# Mutating a minibinder against a Clostridiaceae DUF507 domain-containing protein

The target was a DUF507 domain-containing protein from Clostridiaceae.

Target sequence: MDVESNSILINKDILEKVKTDVNKIKILSNEEEIKVIADEILLILEKRDLTTGKKIVEMTILDRIKQKMKDTTDKDLNVKLYILYRKLEDKKISEDEALRLFEIYVNSEYTEGYI

Starting binder sequence: NKLSEDEQDKLFTKYLLAYGKNYNKIKKKLKKKKISKKEAEKKLLKLYKKFFKEMKKNLSEDYIKDFMNLFKDDYKMYLRKIRQ

Computed backbone of the complex, before any changes:
Amino acid sequence: MDVESNSILINKDILEKVKTDVNKIKILSNEEEIKVIADEILLILEKRDLTTGKKIVEMTILDRIKQKMKDTTDKDLNVKLYILYRKLEDKKISEDEALRLFEIYVNSEYTEGYI
Amino acid sequence: NKLSEDEQDKLFTKYLLAYGKNYNKIKKKLKKKKISKKEAEKKLLKLYKKFFKEMKKNLSEDYIKDFMNLFKDDYKMYLRKIRQ
Repeated sequence: MDVESNSILINKDILEKVKTDVNKIKILSNEEEIKVIADEILLILEKRDLTTGKKIVEMTILDRIKQKMKDTTDKDLNVKLYILYRKLEDKKISEDEALRLFEIYVNSEYTEGYI
Repeated sequence: NKLSEDEQDKLFTKYLLAYGKNYNKIKKKLKKKKISKKEAEKKLLKLYKKFFKEMKKNLSEDYIKDFMNLFKDDYKMYLRKIRQ
């Protein structure tokens, strides 16, 4: 898979939240300069959406699980995420159920920096 | 011979969960200074060898490869960090 050097992976829900918040800023502001800036931000985000095949790659739940497995030092969480990853890849659970479990597991992470 | 794929999946899941829990228990004892770095290293190595041996006995090679890949680098890297 070829990714441009300036490309990043971003969660679709986060992108939509950003678009929503920028629209709120535009609506709530009485200053035209702020409205113009908000419009410019929306155009940038839509440009990247229109080119999503190459520039902004939406992270699947599989990608999120895999990334968290790389980032965590909690071995119990790592095991649970691996098991979740396998079940989802084998289609033994739905994406909605996998997301629900992912959030539960991550919320229980042991995050103190031991070594 | 012996275990169906579903039975192997359940057994592998059981082994992985036990491994992760025992790994974290050893890490906690080290943090609380109840054991030394050398003692933690010995316990982690013994833990890895125990589960590797049990998995080889009951599970197909594909499961063994997954276990080795999942924990090989983390295990080695963690042990080096403990020794520092």

All structures here were modeled, so every effect on binding is a prediction rather than a measurement.

## Helices 1 and 3 of the binder

The first candidate carried G20Y in binder helix 1. The starting design had no reliable placement on the target, so G20 had no assignable partners. Following G20Y, the complex was predicted to be less stable. The placement remained uncertain, leaving no structural explanation, and the mutation was dropped.

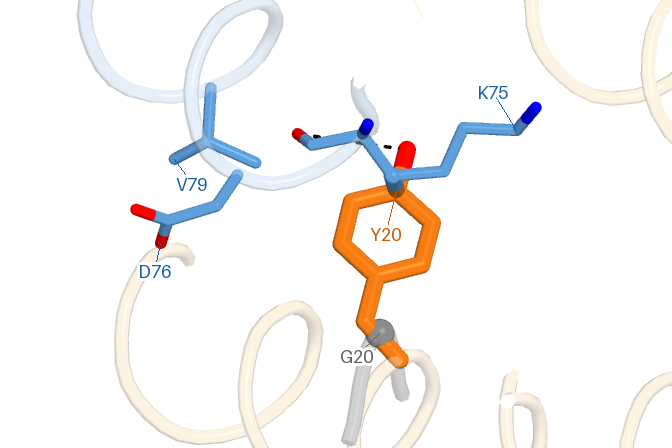
G20Y near target K75, D76 and V79, with the old binder laid onto the new pose, the old residue gray, the new one orange and target residues blue. Dashes in these pictures mark polar contacts in a single prediction; the discussion ignores those that don't recur across predictions.

F12Y/D74Y/Y78F changed a position in helix 1 and two in helix 3, again without known contacts. The modeled interaction with the target suffered. This candidate also lacked a dependable pose, so no single mutation could be blamed.

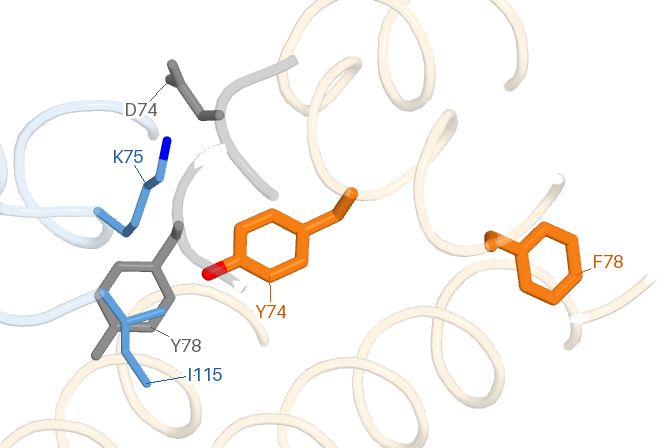
D74Y and Y78F with target K75 and I115, the old binder superposed on the new pose.

D9E/N24Q/I82A lengthened two polar side chains in helix 1 and trimmed a hydrophobic one in helix 3, none with established partners. It was predicted to leave binding about unchanged. The docking was still unresolved, and the starting design remained the parent sequence.

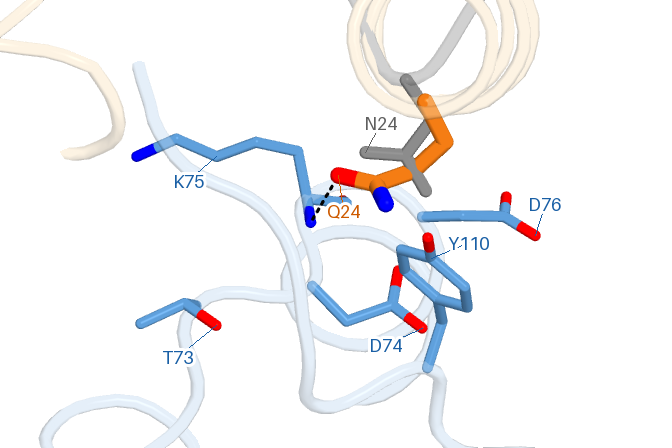
N24Q with target T73, D74, K75, D76 and Y110.

## Around target Y82, R86 and D74

T13D put a negative charge in helix 1, at a threonine whose contacts were likewise unknown. The variant's affinity was estimated to be higher than that of the parent sequence. The binder now took up a credible pose, with D13 lying against target I83 and forming a salt bridge to target R86. A carboxylate paired with that arginine probably helped fix the register of the two helices. T13D was carried forward.

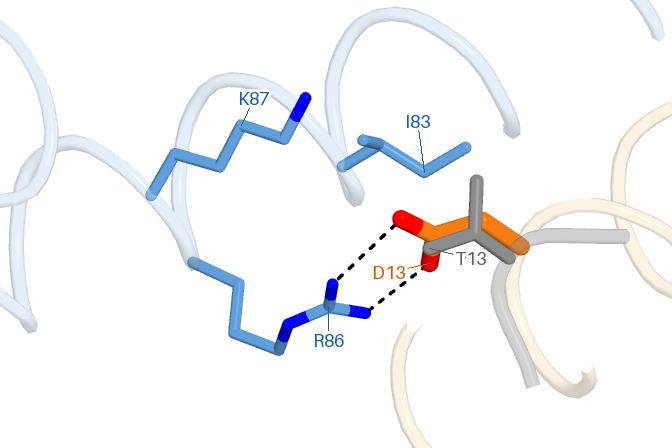
T13D with target I83, R86 and K87.

F12W enlarged the neighboring binder residue, which rested on target Y82. Predicted binding came out weaker than for the parent sequence. W12 still met Y82, and binder K31 reached target E112, but binder D66 lost its hydrogen bond to Y82. The larger ring may have disturbed the arrangement around that tyrosine, and F12 stayed.

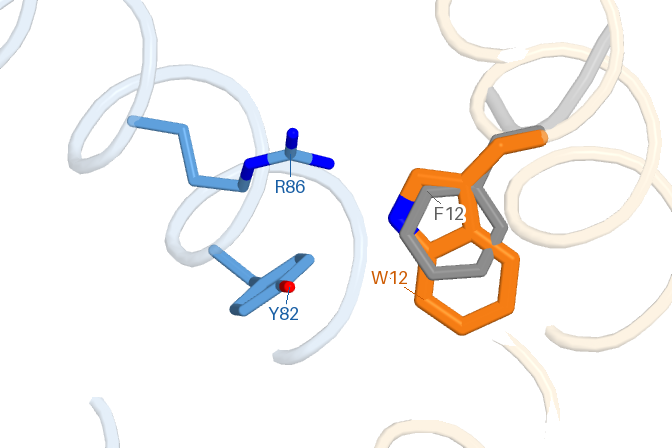
F12W beside target Y82 and R86.

N24V replaced a helix 1 asparagine that hydrogen-bonded to target D74 and the backbone of target K75. The resulting complex was computed to be less stable. V24 touched target D76 and Y110, but valine has no side-chain donor or acceptor. Nonpolar contact apparently could not replace the hydrogen bonds where the target's loop enters its helix, so N24 was retained.

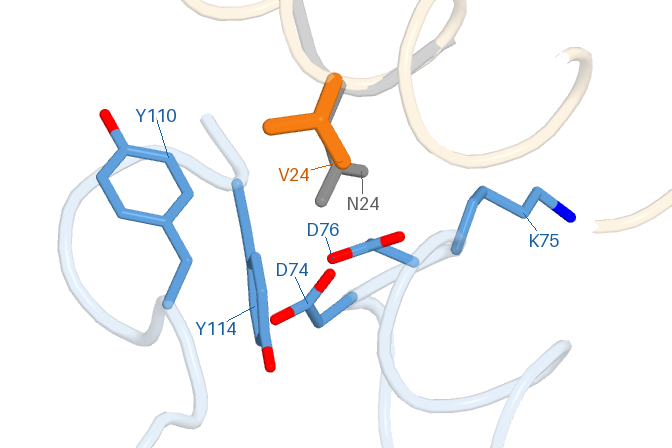
N24V among target D74, K75, D76, Y110 and Y114.

L70Y altered a helix 3 leucine that leaned on target Y82. The predicted interaction benefited. Y70 contacted both Y82 and Y85 of the target, suggesting that a broad ring covered this aromatic patch better. Binder F12, L17 and Y19 also picked up target R86, K80 and K75, respectively, although binder F71 let go of K75. L70Y joined the parent sequence.

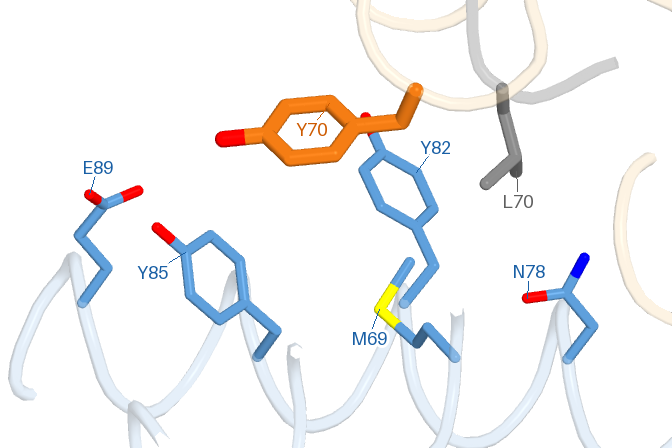
L70Y with target M69, N78, Y82, Y85 and E89.

## Helix 1 and the target's loops

F12H/G20A/K27V changed three helix 1 residues. F12 lay against target Y82 and R86, G20 grazed target K75, D76 and V79, and K27 hydrogen-bonded to the backbone of target T73. The combination was predicted to weaken binding greatly.

H12 kept its neighbors and added a hydrogen bond to R86, A20 sat more firmly against the residues glycine had grazed, and V27 met target I115. Binder D13 and Y63 gained contacts with target K87 and R86. However, binder N24 lost its hydrogen bonds, and binder L17 left target K80. The added methyl at position 20 may have displaced N24, though the mutations were not separated. None was kept.

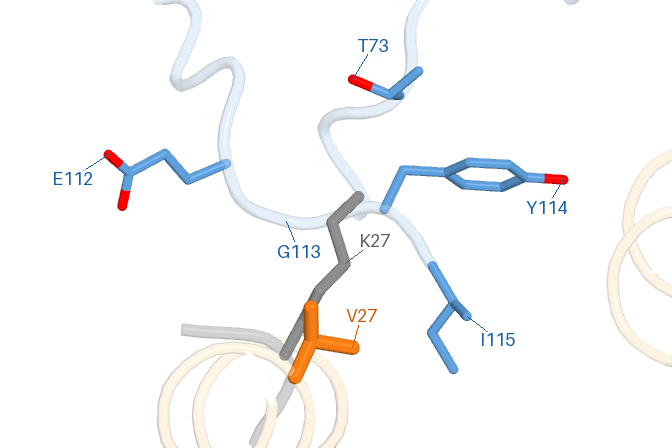
K27V with target T73, E112, G113, Y114 and I115.

K27H/K28I replaced adjacent binder lysines, the first bonded to the backbone of target T73 and the second resting on target Y110. Affinity was estimated to exceed that of the parent sequence. H27 had no persistent partner, I28 stayed on Y110, and binder K31 gained contact with target Y114. The T73 bond was evidently dispensable here, and isoleucine plausibly gave Y110 a better hydrophobic surface. Both mutations were carried forward.

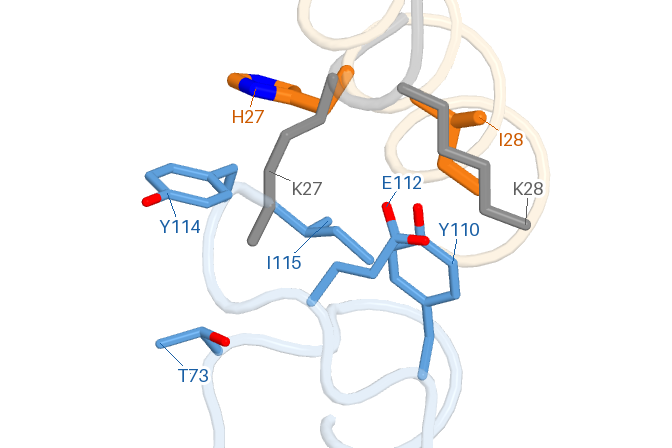
K27H and K28I with target T73, Y110, E112, Y114 and I115.

I28K restored the lysine facing target Y110 while leaving binder H27 in place. Modeled binding came out weaker than for the parent sequence. K28 still touched Y110, but binder D66 lost its hydrogen bond and packing with target Y82. This single reversion showed that isoleucine contributed in its own right, perhaps because a compact nonpolar group seated the binder better than a flexible, charged one. I28 stayed.

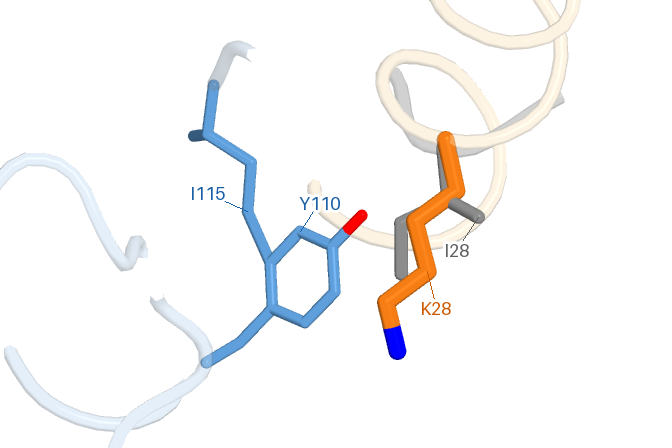
I28K with target Y110 and I115.

Y23W enlarged a helix 1 ring that lay along target K75. The complex was predicted to be much less stable. W23 kept that contact, but binder L16, L17 and Y19 lost their packing against target V79, K80 and K75, respectively. In this sequence, accommodating the indole seemed to loosen the middle of helix 1, and the candidate was set aside.

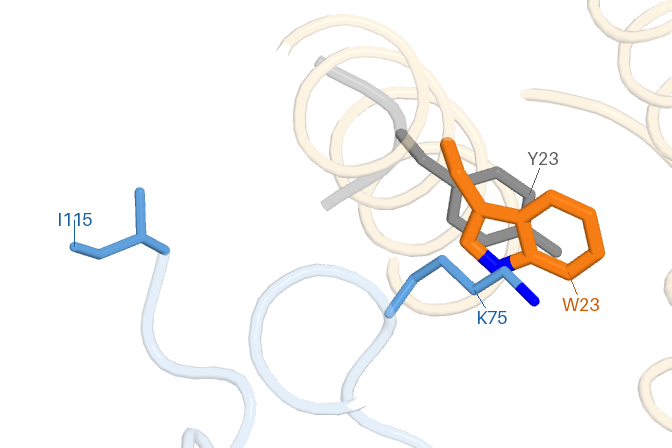
Y23W with target K75 and I115.

## Along the target helix from K75 to R86

I28K/K50F/F67R involved all three binder helices. I28 sat on target Y110, K50 in helix 2 had no lasting target contact, and F67 in helix 3 only brushed target Y82. The computed interaction suffered badly.

K28 remained on Y110 and F50 stayed out of the interface, while R67 brought a positive charge close to target R86. Binder L17 gained target V79, but binder F12, L16 and K31 lost target R86, I83 and Y114, respectively. I28K had already been unfavorable alone, so the loss could not be assigned to charge repulsion. The parent sequence stood.

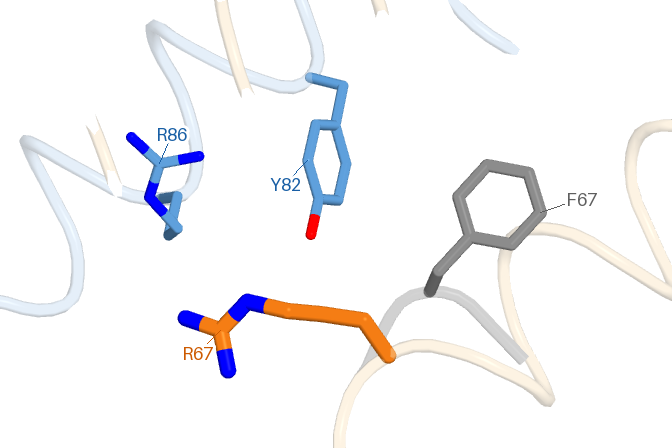
F67R near target Y82 and R86, with the old binder overlaid on the new pose.

Y23W/I28R/F52V changed the binder residues contacting target K75 and Y110, plus a helix 2 phenylalanine with no regular target partner. It was predicted to weaken binding sharply. W23 and R28 kept the same neighbors, and V52 gained none. Binder N24 and F67 added packing on target K75 and Y82, but binder Y19 left K75 and binder D66 left Y82. The result fitted a preference for an uncharged residue at position 28, although Y23W alone had been costly and F52V might have loosened the binder's own packing. This set was also discarded.

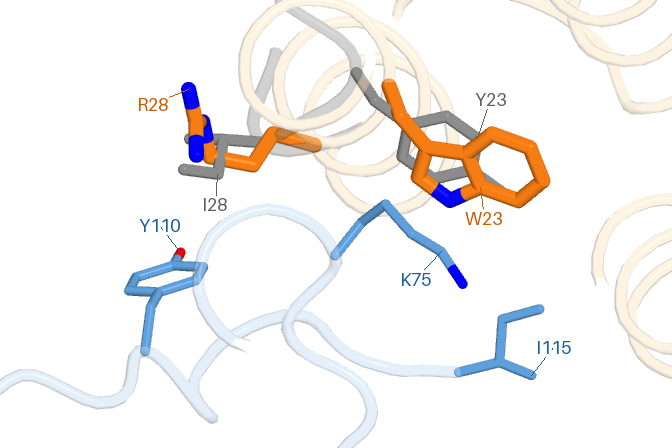
I28R and Y23W with target K75, Y110 and I115.

D66I replaced the helix 3 aspartate that both hydrogen-bonded to and lay against target Y82. Estimated affinity fell far below that of the parent sequence. I66 preserved only the packing. Binder Y70 found a hydrogen bond to target N78, but binder D9 lost its salt bridge to target R86, and binder F12 lost both Y82 and R86. A branched hydrophobe probably fitted poorly at this polar edge and upset its surroundings, so D66 was kept.

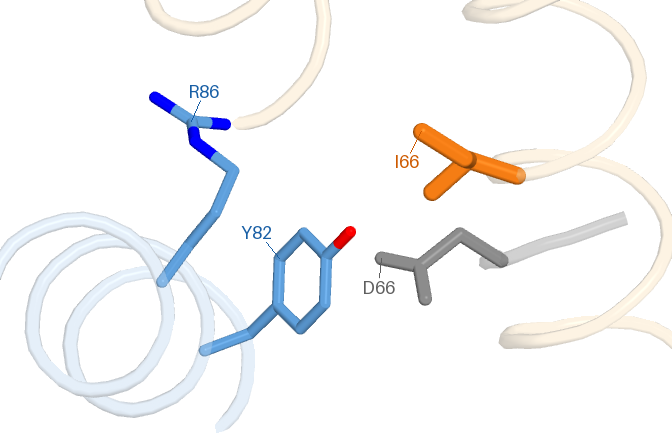
D66I beside target Y82 and R86.

D13T/L17E/I28K altered helix 1 at D13, which contacted target I83 and R86; L17, which lay on target K80 and I83; and I28, on target Y110. Predicted binding came out much weaker than for the parent sequence.

T13 kept I83 but lost the salt bridge, E17 only skimmed target D76, V79 and I83, and K28 stayed on Y110. Binder Y63 and D66 engaged target R86, while D66's packing on target Y82 and binder K31's on target Y114 disappeared. Reversing two favorable mutations while placing a carboxylate on a largely hydrophobic patch offered several plausible causes, and none of the changes was adopted.

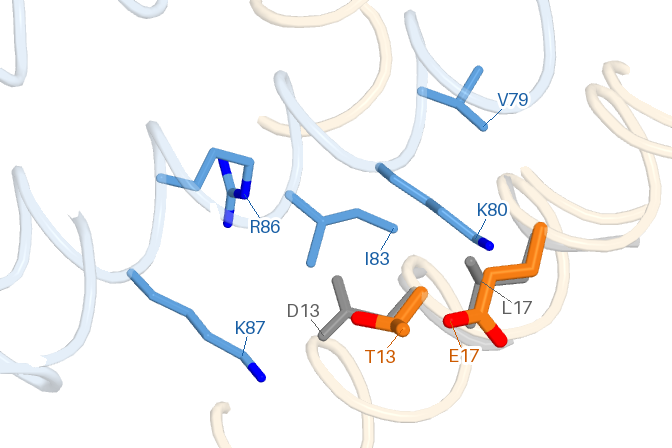
L17E and D13T with target V79, K80, I83, R86 and K87.

F71K/D74Q changed helix 3, where F71 nestled against target N78, V79 and Y82 and binder D74 formed a salt bridge with target K75. The modeled complex was far less stable. K71 found no consistent partner, and Q74 hydrogen-bonded to N78 instead of pairing with K75. Binder Y70 also bonded to N78 and binder K31 traded target Y114 for a salt bridge with target E112, while binder D66 lost Y82. The new polar contacts apparently could not make up for losing the ring and the charge pair together. The parent sequence was unchanged.

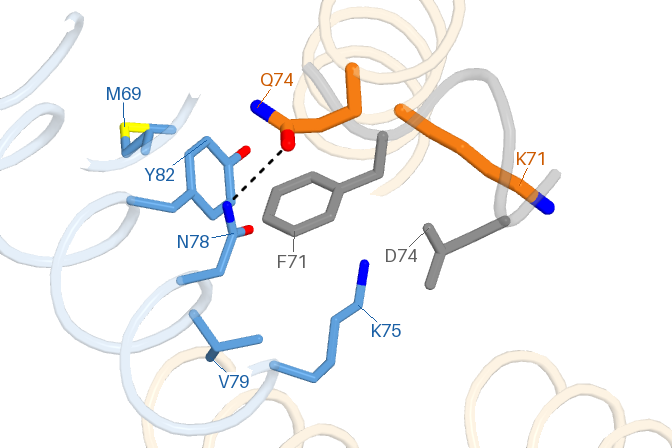
F71K and D74Q with target M69, K75, N78, V79 and Y82.

Y23W/H27V/F67R replaced binder Y23, which lay on target K75; H27, which had no settled contact; and F67, which brushed target Y82. The predicted interaction benefited, and the candidate became the parent sequence.

W23 stayed on K75, V27 had no stable partner, and R67 again sat near the like-charged target R86. Binder D9 gained packing on R86, and binder Y78 hydrogen-bonded to the backbone of target T72. Binder K31 shifted from target Y114 to E112, binder F12 left R86, and binder D66 lost its hydrogen bond to Y82. The contacts did not explain the gain. W23, V27 and R67 had each appeared in much poorer candidates, so their effects probably depended on the surrounding sequence.

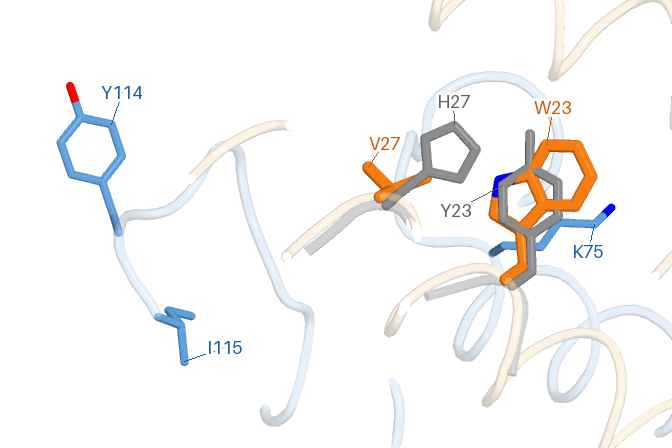
Y23W and H27V with target K75, Y114 and I115.

## What the target wants from a binder

The best design carried T13D/Y23W/K27V/K28I/F67R/L70Y. It had a confidently modeled interface and was predicted to bind far better than the starting design.

Best binder sequence: NKLSEDEQDKLFDKYLLAYGKNWNKIVIKLKKKKISKKEAEKKLLKLYKKFFKEMKKNLSEDYIKDRMNYFKDDYKMYLRKIRQ

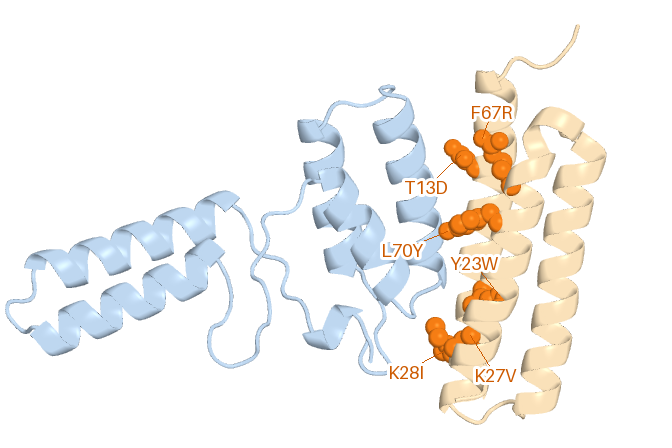
The whole final complex, with the target pale blue, the binder pale orange and side chains that differ from the start as orange spheres.

The predictions favored acidic residues facing the target's basic ones. Binder D13 paired with target R86, the clearest single lesson of the run, while binder D9 reached target R86 and K92, binder D6 met K92, and binder D74 met target K75.

Beside those charges, the models favored hydrophobic cover for target V79, Y82 and I83, supplied by binder F12, L16, L17, Y70 and F71. Aromatics at binder positions 19, 23 and 78 lay along target K75. The target's T72–D74 loop and the adjoining backbone took hydrogen bonds from binder N24, Y78 and K81, whereas target Y110 preferred isoleucine to lysine at binder position 28.

The predictions argued against valine at binder position 24, isoleucine at 66, tryptophan at 12 and a positive charge at 28. Charged replacements for binder L17 and F71 also looked unwise, though they were only tried in combinations. Binder W23, V27 and R67 were favored as a set, and nothing supported introducing any of them alone.